A phenylalanine set among surface loops was the most distinctive residue of the site addressed here, on an EfeO-type cupredoxin-like domain-containing protein from Nitrosomonadales. The binder was a 117-residue nanobody, numbered sequentially and not by an antibody scheme. All structures and outcomes came from computational prediction and may not describe real binding.

Target sequence: MKISLLLLTWAYLGLVTISMTVSAAPNEISREQQARKPITVTIDAFQFQPDEIMIKRGQSIIFINKDEVPHTVTPDKNRHFIPSGIIKGGEQHEVLFESVGVQDYSCDFHPSMRGRVIVK

Starting nanobody: DVQLVESGGGVVQPGGSLRLSCVASGYTSDIFMMGWYRQAPGKEREKVAHILSDGEINYADSAKGRFTISRDESKNTVYLQMNSLRPEDTAAYYCRAITLRGGDDYWGQGTLVTVSS

Predicted structure:
Amino acid sequence: MKISLLLLTWAYLGLVTISMTVSAAPNEISREQQARKPITVTIDAFQFQPDEIMIKRGQSIIFINKDEVPHTVTPDKNRHFIPSGIIKGGEQHEVLFESVGVQDYSCDFHPSMRGRVIVK
Amino acid sequence: DVQLVESGGGVVQPGGSLRLSCVASGYTSDIFMMGWYRQAPGKEREKVAHILSDGEINYADSAKGRFTISRDESKNTVYLQMNSLRPEDTAAYYCRAITLRGGDDYWGQGTLVTVSS
Repeated sequence: MKISLLLLTWAYLGLVTISMTVSAAPNEISREQQARKPITVTIDAFQFQPDEIMIKRGQSIIFINKDEVPHTVTPDKNRHFIPSGIIKGGEQHEVLFESVGVQDYSCDFHPSMRGRVIVK
Repeated sequence: DVQLVESGGGVVQPGGSLRLSCVASGYTSDIFMMGWYRQAPGKEREKVAHILSDGEINYADSAKGRFTISRDESKNTVYLQMNSLRPEDTAAYYCRAITLRGGDDYWGQGTLVTVSS
């Protein structure tokens, strides 16, 4: 049987490439970040559910639109957070809350649809 | 695709009236909302009024009691009747449409309203 020089070069290259890919992925997520469940608010029957929620500064809320019509999550006053824009029926959108305080919001299409995030 | 064409803008004196029209064409069967927005020079665009496909109407506070939005159900046309006009109503007025299933956002080219003596 002929022993090929190709086998020695593949073994050397294979070890180098495998070690480079494994070290990059797991360091970005802390144990405390992984322990936090996603915070959700459901949009259903033209209501935010829950319509009042308390979170810590820098947390996000996932708004899940279960209605067939579009909705928005829009701050009522001052730009305390970046509005969601249009959330199509059956879709969801993540909203980040960075400012401490009471963050009142509504839907642009349905101004009677109101919610509140208390950021501490 | 939806196309929106505004008309009816012009120059009026304070206390005057104008009626704006917005004709929607193209794929109009999926329209969920039509509305009027305005942008004064140097200011951000703001809502004036909208009407939903179920007939629900909403006005901005600045428009309540002076402006009336209406729809011709047989045409894809929305109107804005503007009464008791004030100099601060001077703006470009834009028609907007949002589709239900696509969630697409369409704007017209705008029509200019100038209220001055």

In the starting model, that phenylalanine, target F109, was contacted by the binder's F32 and M33 in CDR1, H50 in CDR2 and I98 in CDR3, and H50 also hydrogen-bonded to its backbone. Each design was made from the best one so far, the baseline, and compared with it. All substitutions were in the binder.

The first design was F32N+G102E. F32 had rested against target V69, P70 and F109, while the backbone of G102 in CDR3 had hydrogen-bonded to target K88. Upon these substitutions, the complex was predicted to form far less readily, and no reliable pose emerged. Losing an aromatic ring from a nonpolar patch was a plausible cause, although G102E could have contributed.

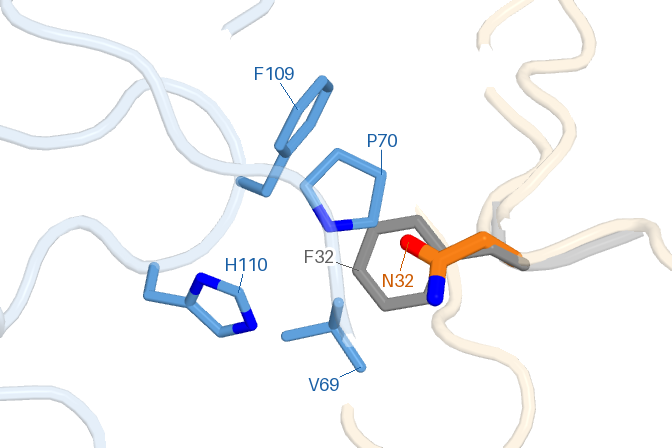
F32N overlaid on the earlier pose beside target V69, P70, F109 and H110, with the old side chain gray, the new one orange and target residues blue. Dashes in these pictures mark polar contacts in a single prediction; the text follows the consensus of the predictions, so the two can differ.

G103A altered a CDR3 glycine that only grazed target I86 and K88. What it produced was tighter predicted binding, and it became the baseline. The alanine packed against target K88, suggesting that its methyl group filled a small gap beside the lysine's aliphatic chain.

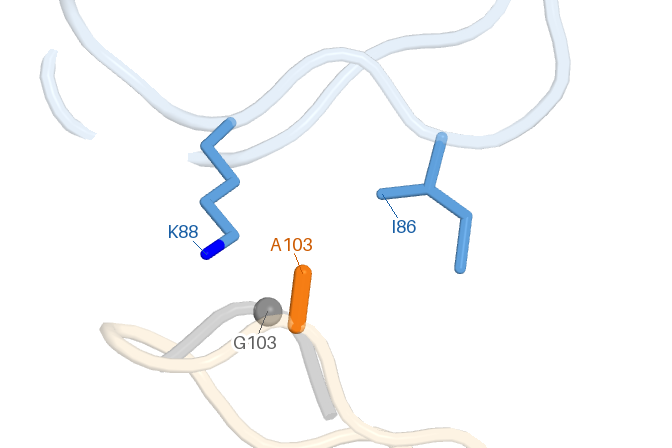
G103A with target I86 and K88.

In I98V+G102Q, the isoleucine had packed against target I86 and F109, and the glycine by now only brushed target K88. This variant was expected to bind more strongly than the baseline, and both substitutions were carried forward. V98 kept both nonpolar partners and Q102 remained at the margin of target K88, so the contacts did not explain the gain.

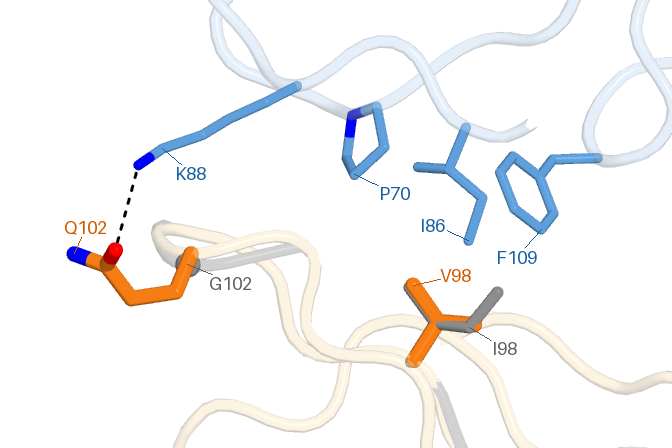
I98V+G102Q with target P70, I86, K88 and F109, the old binder overlaid on the new pose.

A103V+D105P changed two CDR3 residues, the alanine lying against target P70 and K88 and the aspartate against target I86. Complex formation was predicted to be much less favorable, with no dependable pose. Valine may have been too bulky, or proline may have distorted the loop.

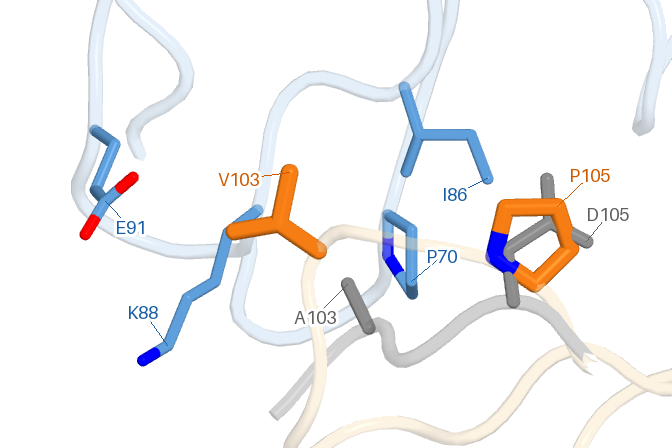
A103V+D105P overlaid on the earlier pose, with target P70, I86, K88 and E91.

S29I+L52A replaced a CDR1 serine that had no steady target contact and a CDR2 leucine that, in this baseline, packed against target F109. The modelled result was far weaker binding, and the nanobody could not be placed with confidence. Shortening the leucine probably uncovered part of the ring, though S29I was not tested separately.

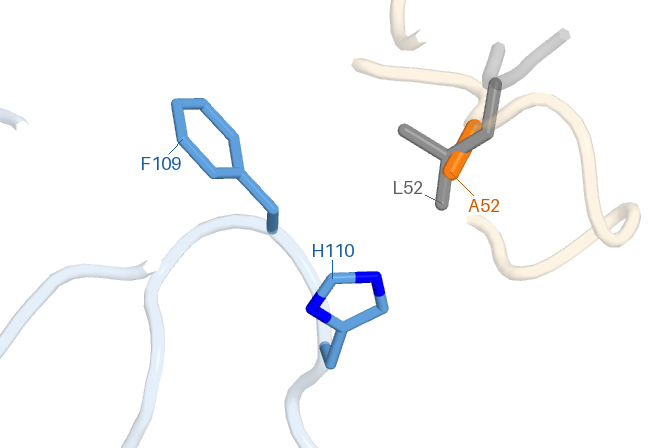
L52A with target F109 and H110.

In M33D+Q102T, the methionine had lain against target F109 and the glutamine had skimmed target K88. The variant was expected to bind much more weakly than the baseline. Both new residues kept those contacts, but binder H50 lost its hydrogen bond to the target F109 backbone. A carboxylate beside an aromatic ring, where it would be poorly solvated, seemed the likelier culprit.

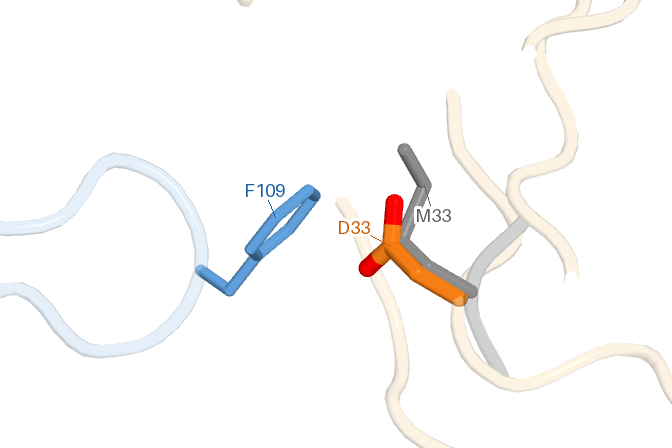
M33D with target F109.

L100R+Q102G exchanged a CDR3 leucine that packed on target V69 and the glutamine bordering target K88. With these substitutions, the complex was predicted to form less readily. G102 regained its backbone hydrogen bond to target K88, but R100 made only glancing contact with target E68, V69 and P70. Arginine evidently formed no salt bridge with the glutamate, though either change could have caused the decline.

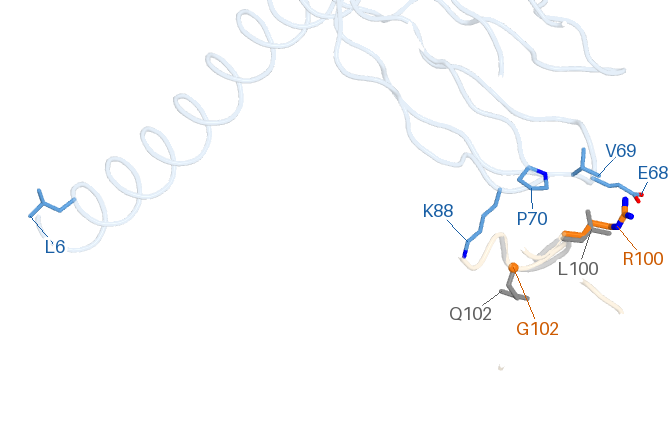
L100R+Q102G with target E68, V69, P70 and K88.

L52M+N58W changed the leucine against target F109 and a CDR2 asparagine against target P111. The pair produced weaker predicted binding. W58 still packed on the proline, but M52 only grazed target F109 and H110, and the hydrogen bond from binder H50 disappeared. The two replacements may have shifted CDR2 away from its seat.

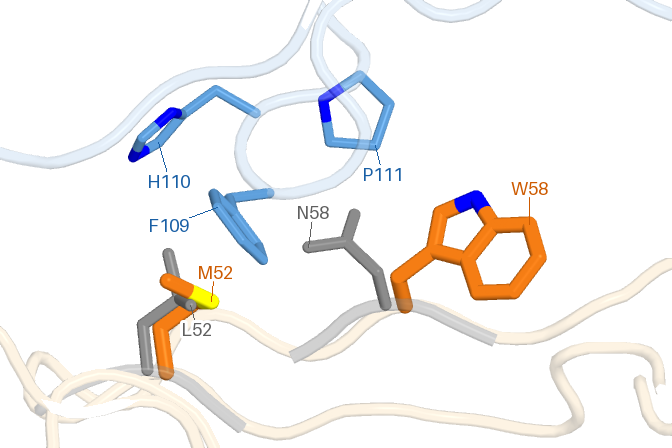
L52M+N58W with target F109, H110 and P111.

L52I+V98I altered two residues touching target F109, with V98 also touching target I86. This variant was expected to bind far more weakly than the baseline. I98 retained both contacts, whereas I52 scarcely reached target F109 and H110. Since earlier baselines had accommodated I98, suspicion fell mainly on I52, which branches closer to the backbone than leucine.

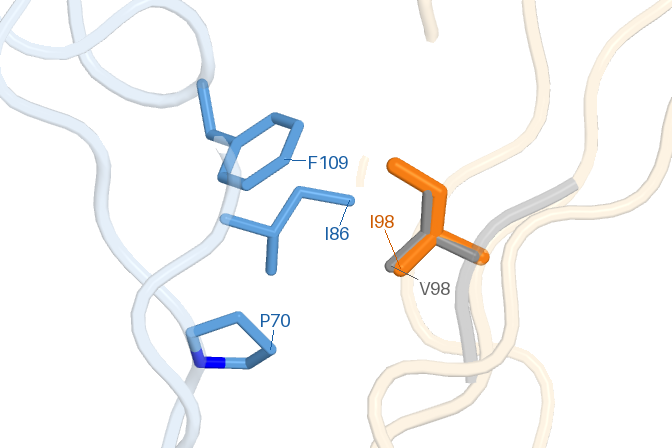
V98I with target P70, I86 and F109.

L100A trimmed the leucine resting on target V69. Upon this substitution, the complex was predicted to form about as readily, and the baseline was kept. A100 lightly touched target E68 and P70, while binder F32 gained a contact with target H110. The leucine's packing thus appeared dispensable, or was offset by that gain.

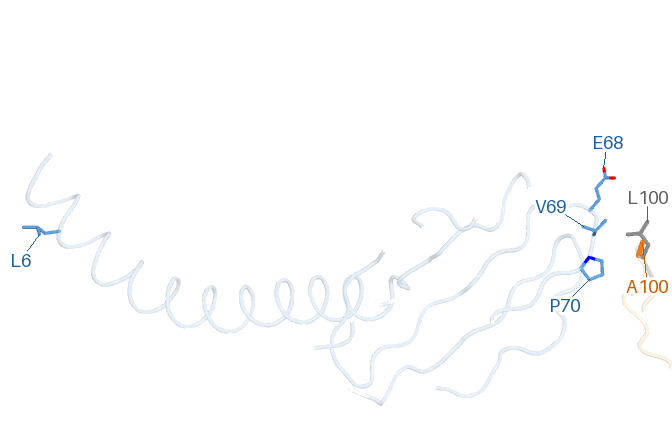
L100A with target E68, V69 and P70.

F32E+L52F replaced the ring that spanned target V69, P70 and F109, along with the leucine beside target F109. What followed was much weaker predicted binding and no trustworthy pose. As with F32N, a polar group faced a nonpolar patch, but added bulk at position 52 offered another explanation.

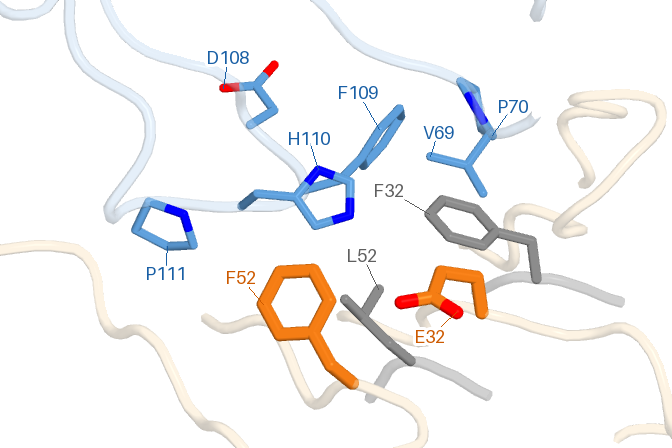
F32E+L52F with target V69, P70, F109 and H110.

L52F alone changed only the leucine packed against target F109. The variant was expected to bind far more weakly than the baseline. F52 still contacted that residue, but the hydrogen bond to its backbone now came from binder N58 instead of H50. The larger ring apparently rearranged the CDR2 contacts, and could by itself have accounted for the preceding outcome.

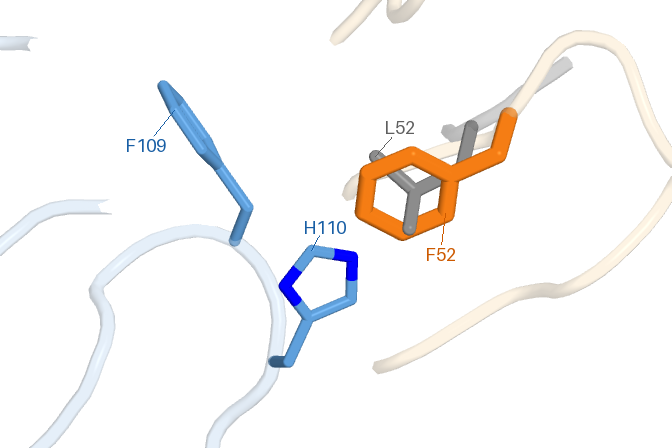
L52F with target F109 and H110.

M33V+V98A shortened two side chains that met target F109, the valine also meeting target I86. The complex was then predicted to form far less readily, and its pose was uncertain. Together the substitutions probably left too little nonpolar surface around the ring.

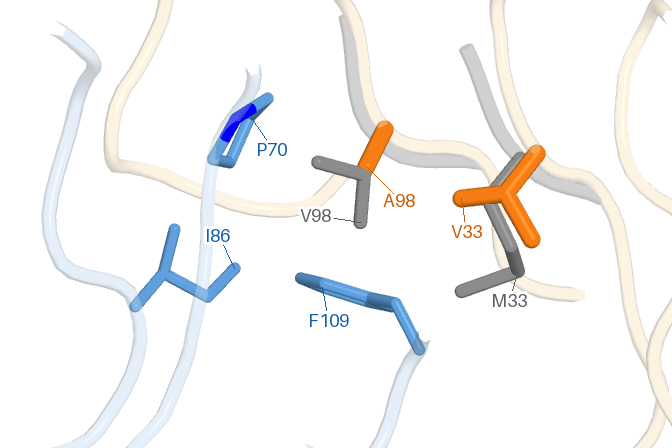
M33V+V98A overlaid on the earlier pose, with target P70, I86 and F109.

L52M+L100G replaced the leucines contacting target F109 and V69, respectively. The outcome was weaker modelled binding. M52 packed on target F109 this time, and G100 just reached target E68 and P70. Methionine may have fitted less snugly, or glycine may have loosened CDR3.

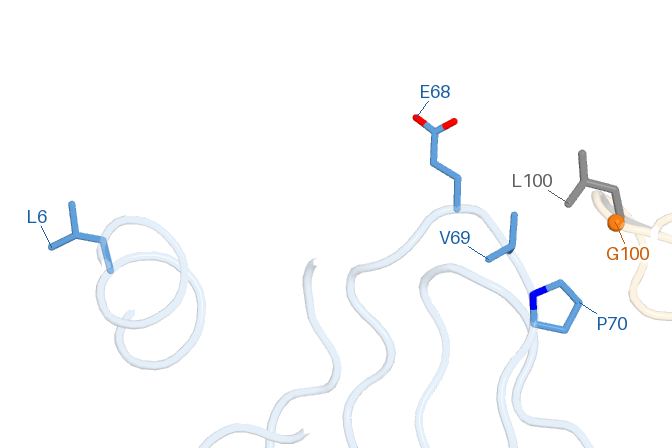
L100G with target E68, V69 and P70.

In N58I+V98W, the asparagine had touched target P111 and the valine target I86 and F109. This variant was expected to bind much more weakly than the baseline, and it had no credible pose. Tryptophan was probably too large for a space that had accepted valine and isoleucine, although N58I was not isolated.

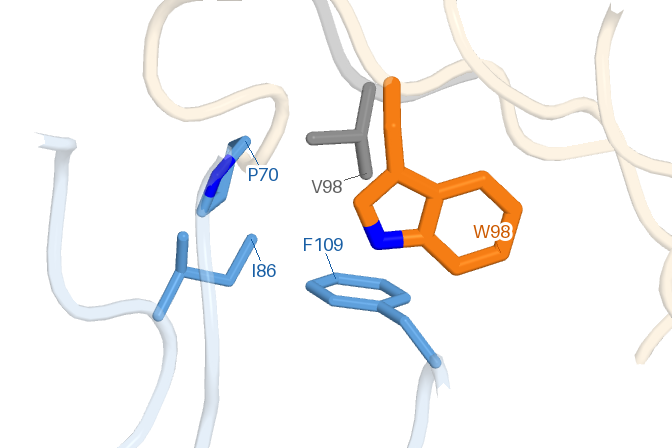
V98W overlaid on the earlier pose, with target P70, I86 and F109.

L100D put an acid in place of the leucine on target V69. Upon this substitution, the complex was predicted to form less readily. D100 only brushed target E68, V69 and P70. Its short side chain may have held the charge near target E68 while offering little packing in return.

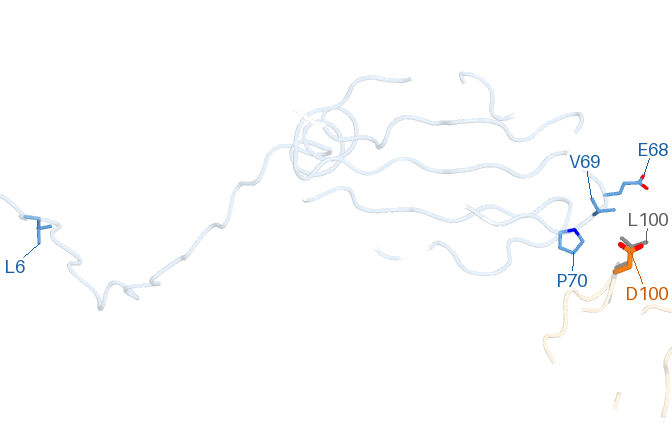
L100D with target E68, V69 and P70.

N58V+L100E changed the residues lying against target P111 and V69, respectively. The pair produced tighter predicted binding and became the baseline. Both contacts persisted, binder F32 reached target H110, and K47 of the binder framework formed a salt bridge with target D108. Valine plausibly suited the proline ring, and glutamate's extra methylene may have allowed packing that aspartate could not, but neither could be credited alone.

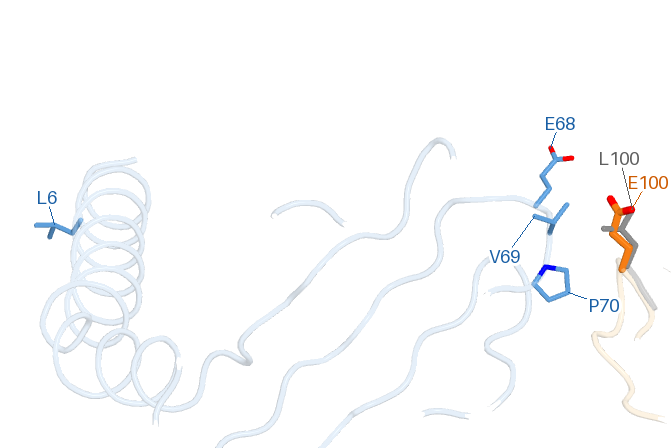
L100E with target E68, V69 and P70.

E100W+A103G replaced the glutamate on target V69 and the alanine against target P70 and K88. The variant was expected to bind far more weakly than the baseline. W100 still packed on target V69, but G103 only grazed target I86 and K88, and binder Q102 traded its side-chain hydrogen bond to target K88 for one from its backbone. Removing the previously helpful methyl group probably contributed, as the bulk of tryptophan may have.

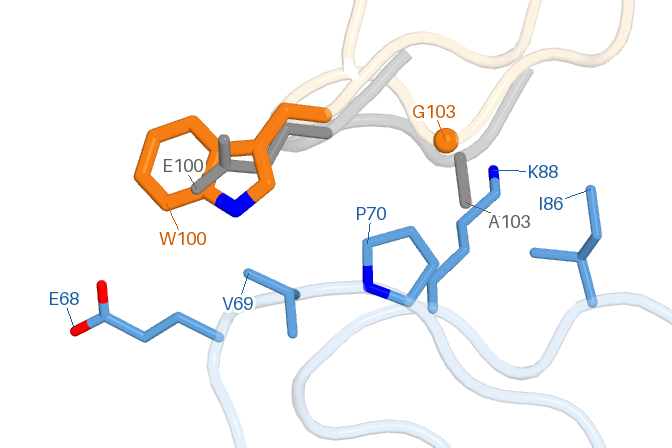
E100W+A103G with target E68, V69, P70, I86 and K88.

The best design overall carried N58V+I98V+L100E+G102Q+G103A. It had a confidently modelled interface and was predicted to bind far better than the starting nanobody.

Final sequence: DVQLVESGGGVVQPGGSLRLSCVASGYTSDIFMMGWYRQAPGKEREKVAHILSDGEIVYADSAKGRFTISRDESKNTVYLQMNSLRPEDTAAYYCRAVTERQADDYWGQGTLVTVSS

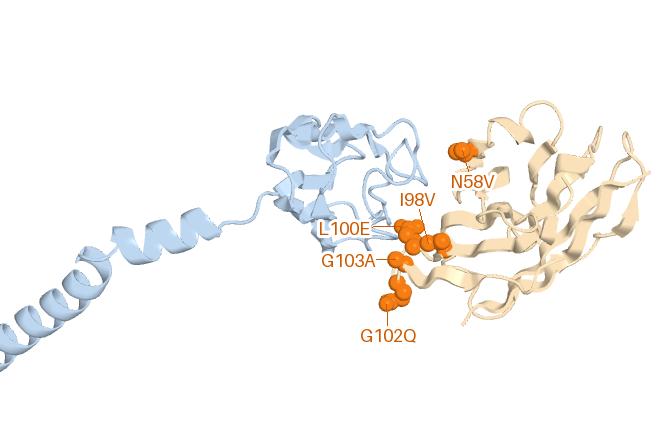
The final complex, with the target pale blue, the binder pale orange and side chains that differ from the start as orange spheres.

Taken together, the predictions favored a close-fitting nonpolar surround for target F109, built from binder F32, M33, L52 and V98, with H50 hydrogen-bonded to the target backbone. Every design that replaced F32, M33 or L52, or lost that bond, fared worse, although most carried two substitutions. Around this core, the favored binder had a small alanine at 103 against target P70 and K88, Q102 hydrogen-bonded to target K88, D105 against target I86, V58 against target P111 and K47 paired with target D108. Position 100 accepted leucine, alanine or, alongside V58, glutamate, but aspartate was disfavored there. The predictions argued against placing polar or charged groups at 32 and 33, changing the shape of L52, making position 98 much larger or smaller, or combining extra bulk at 103 with proline at 105.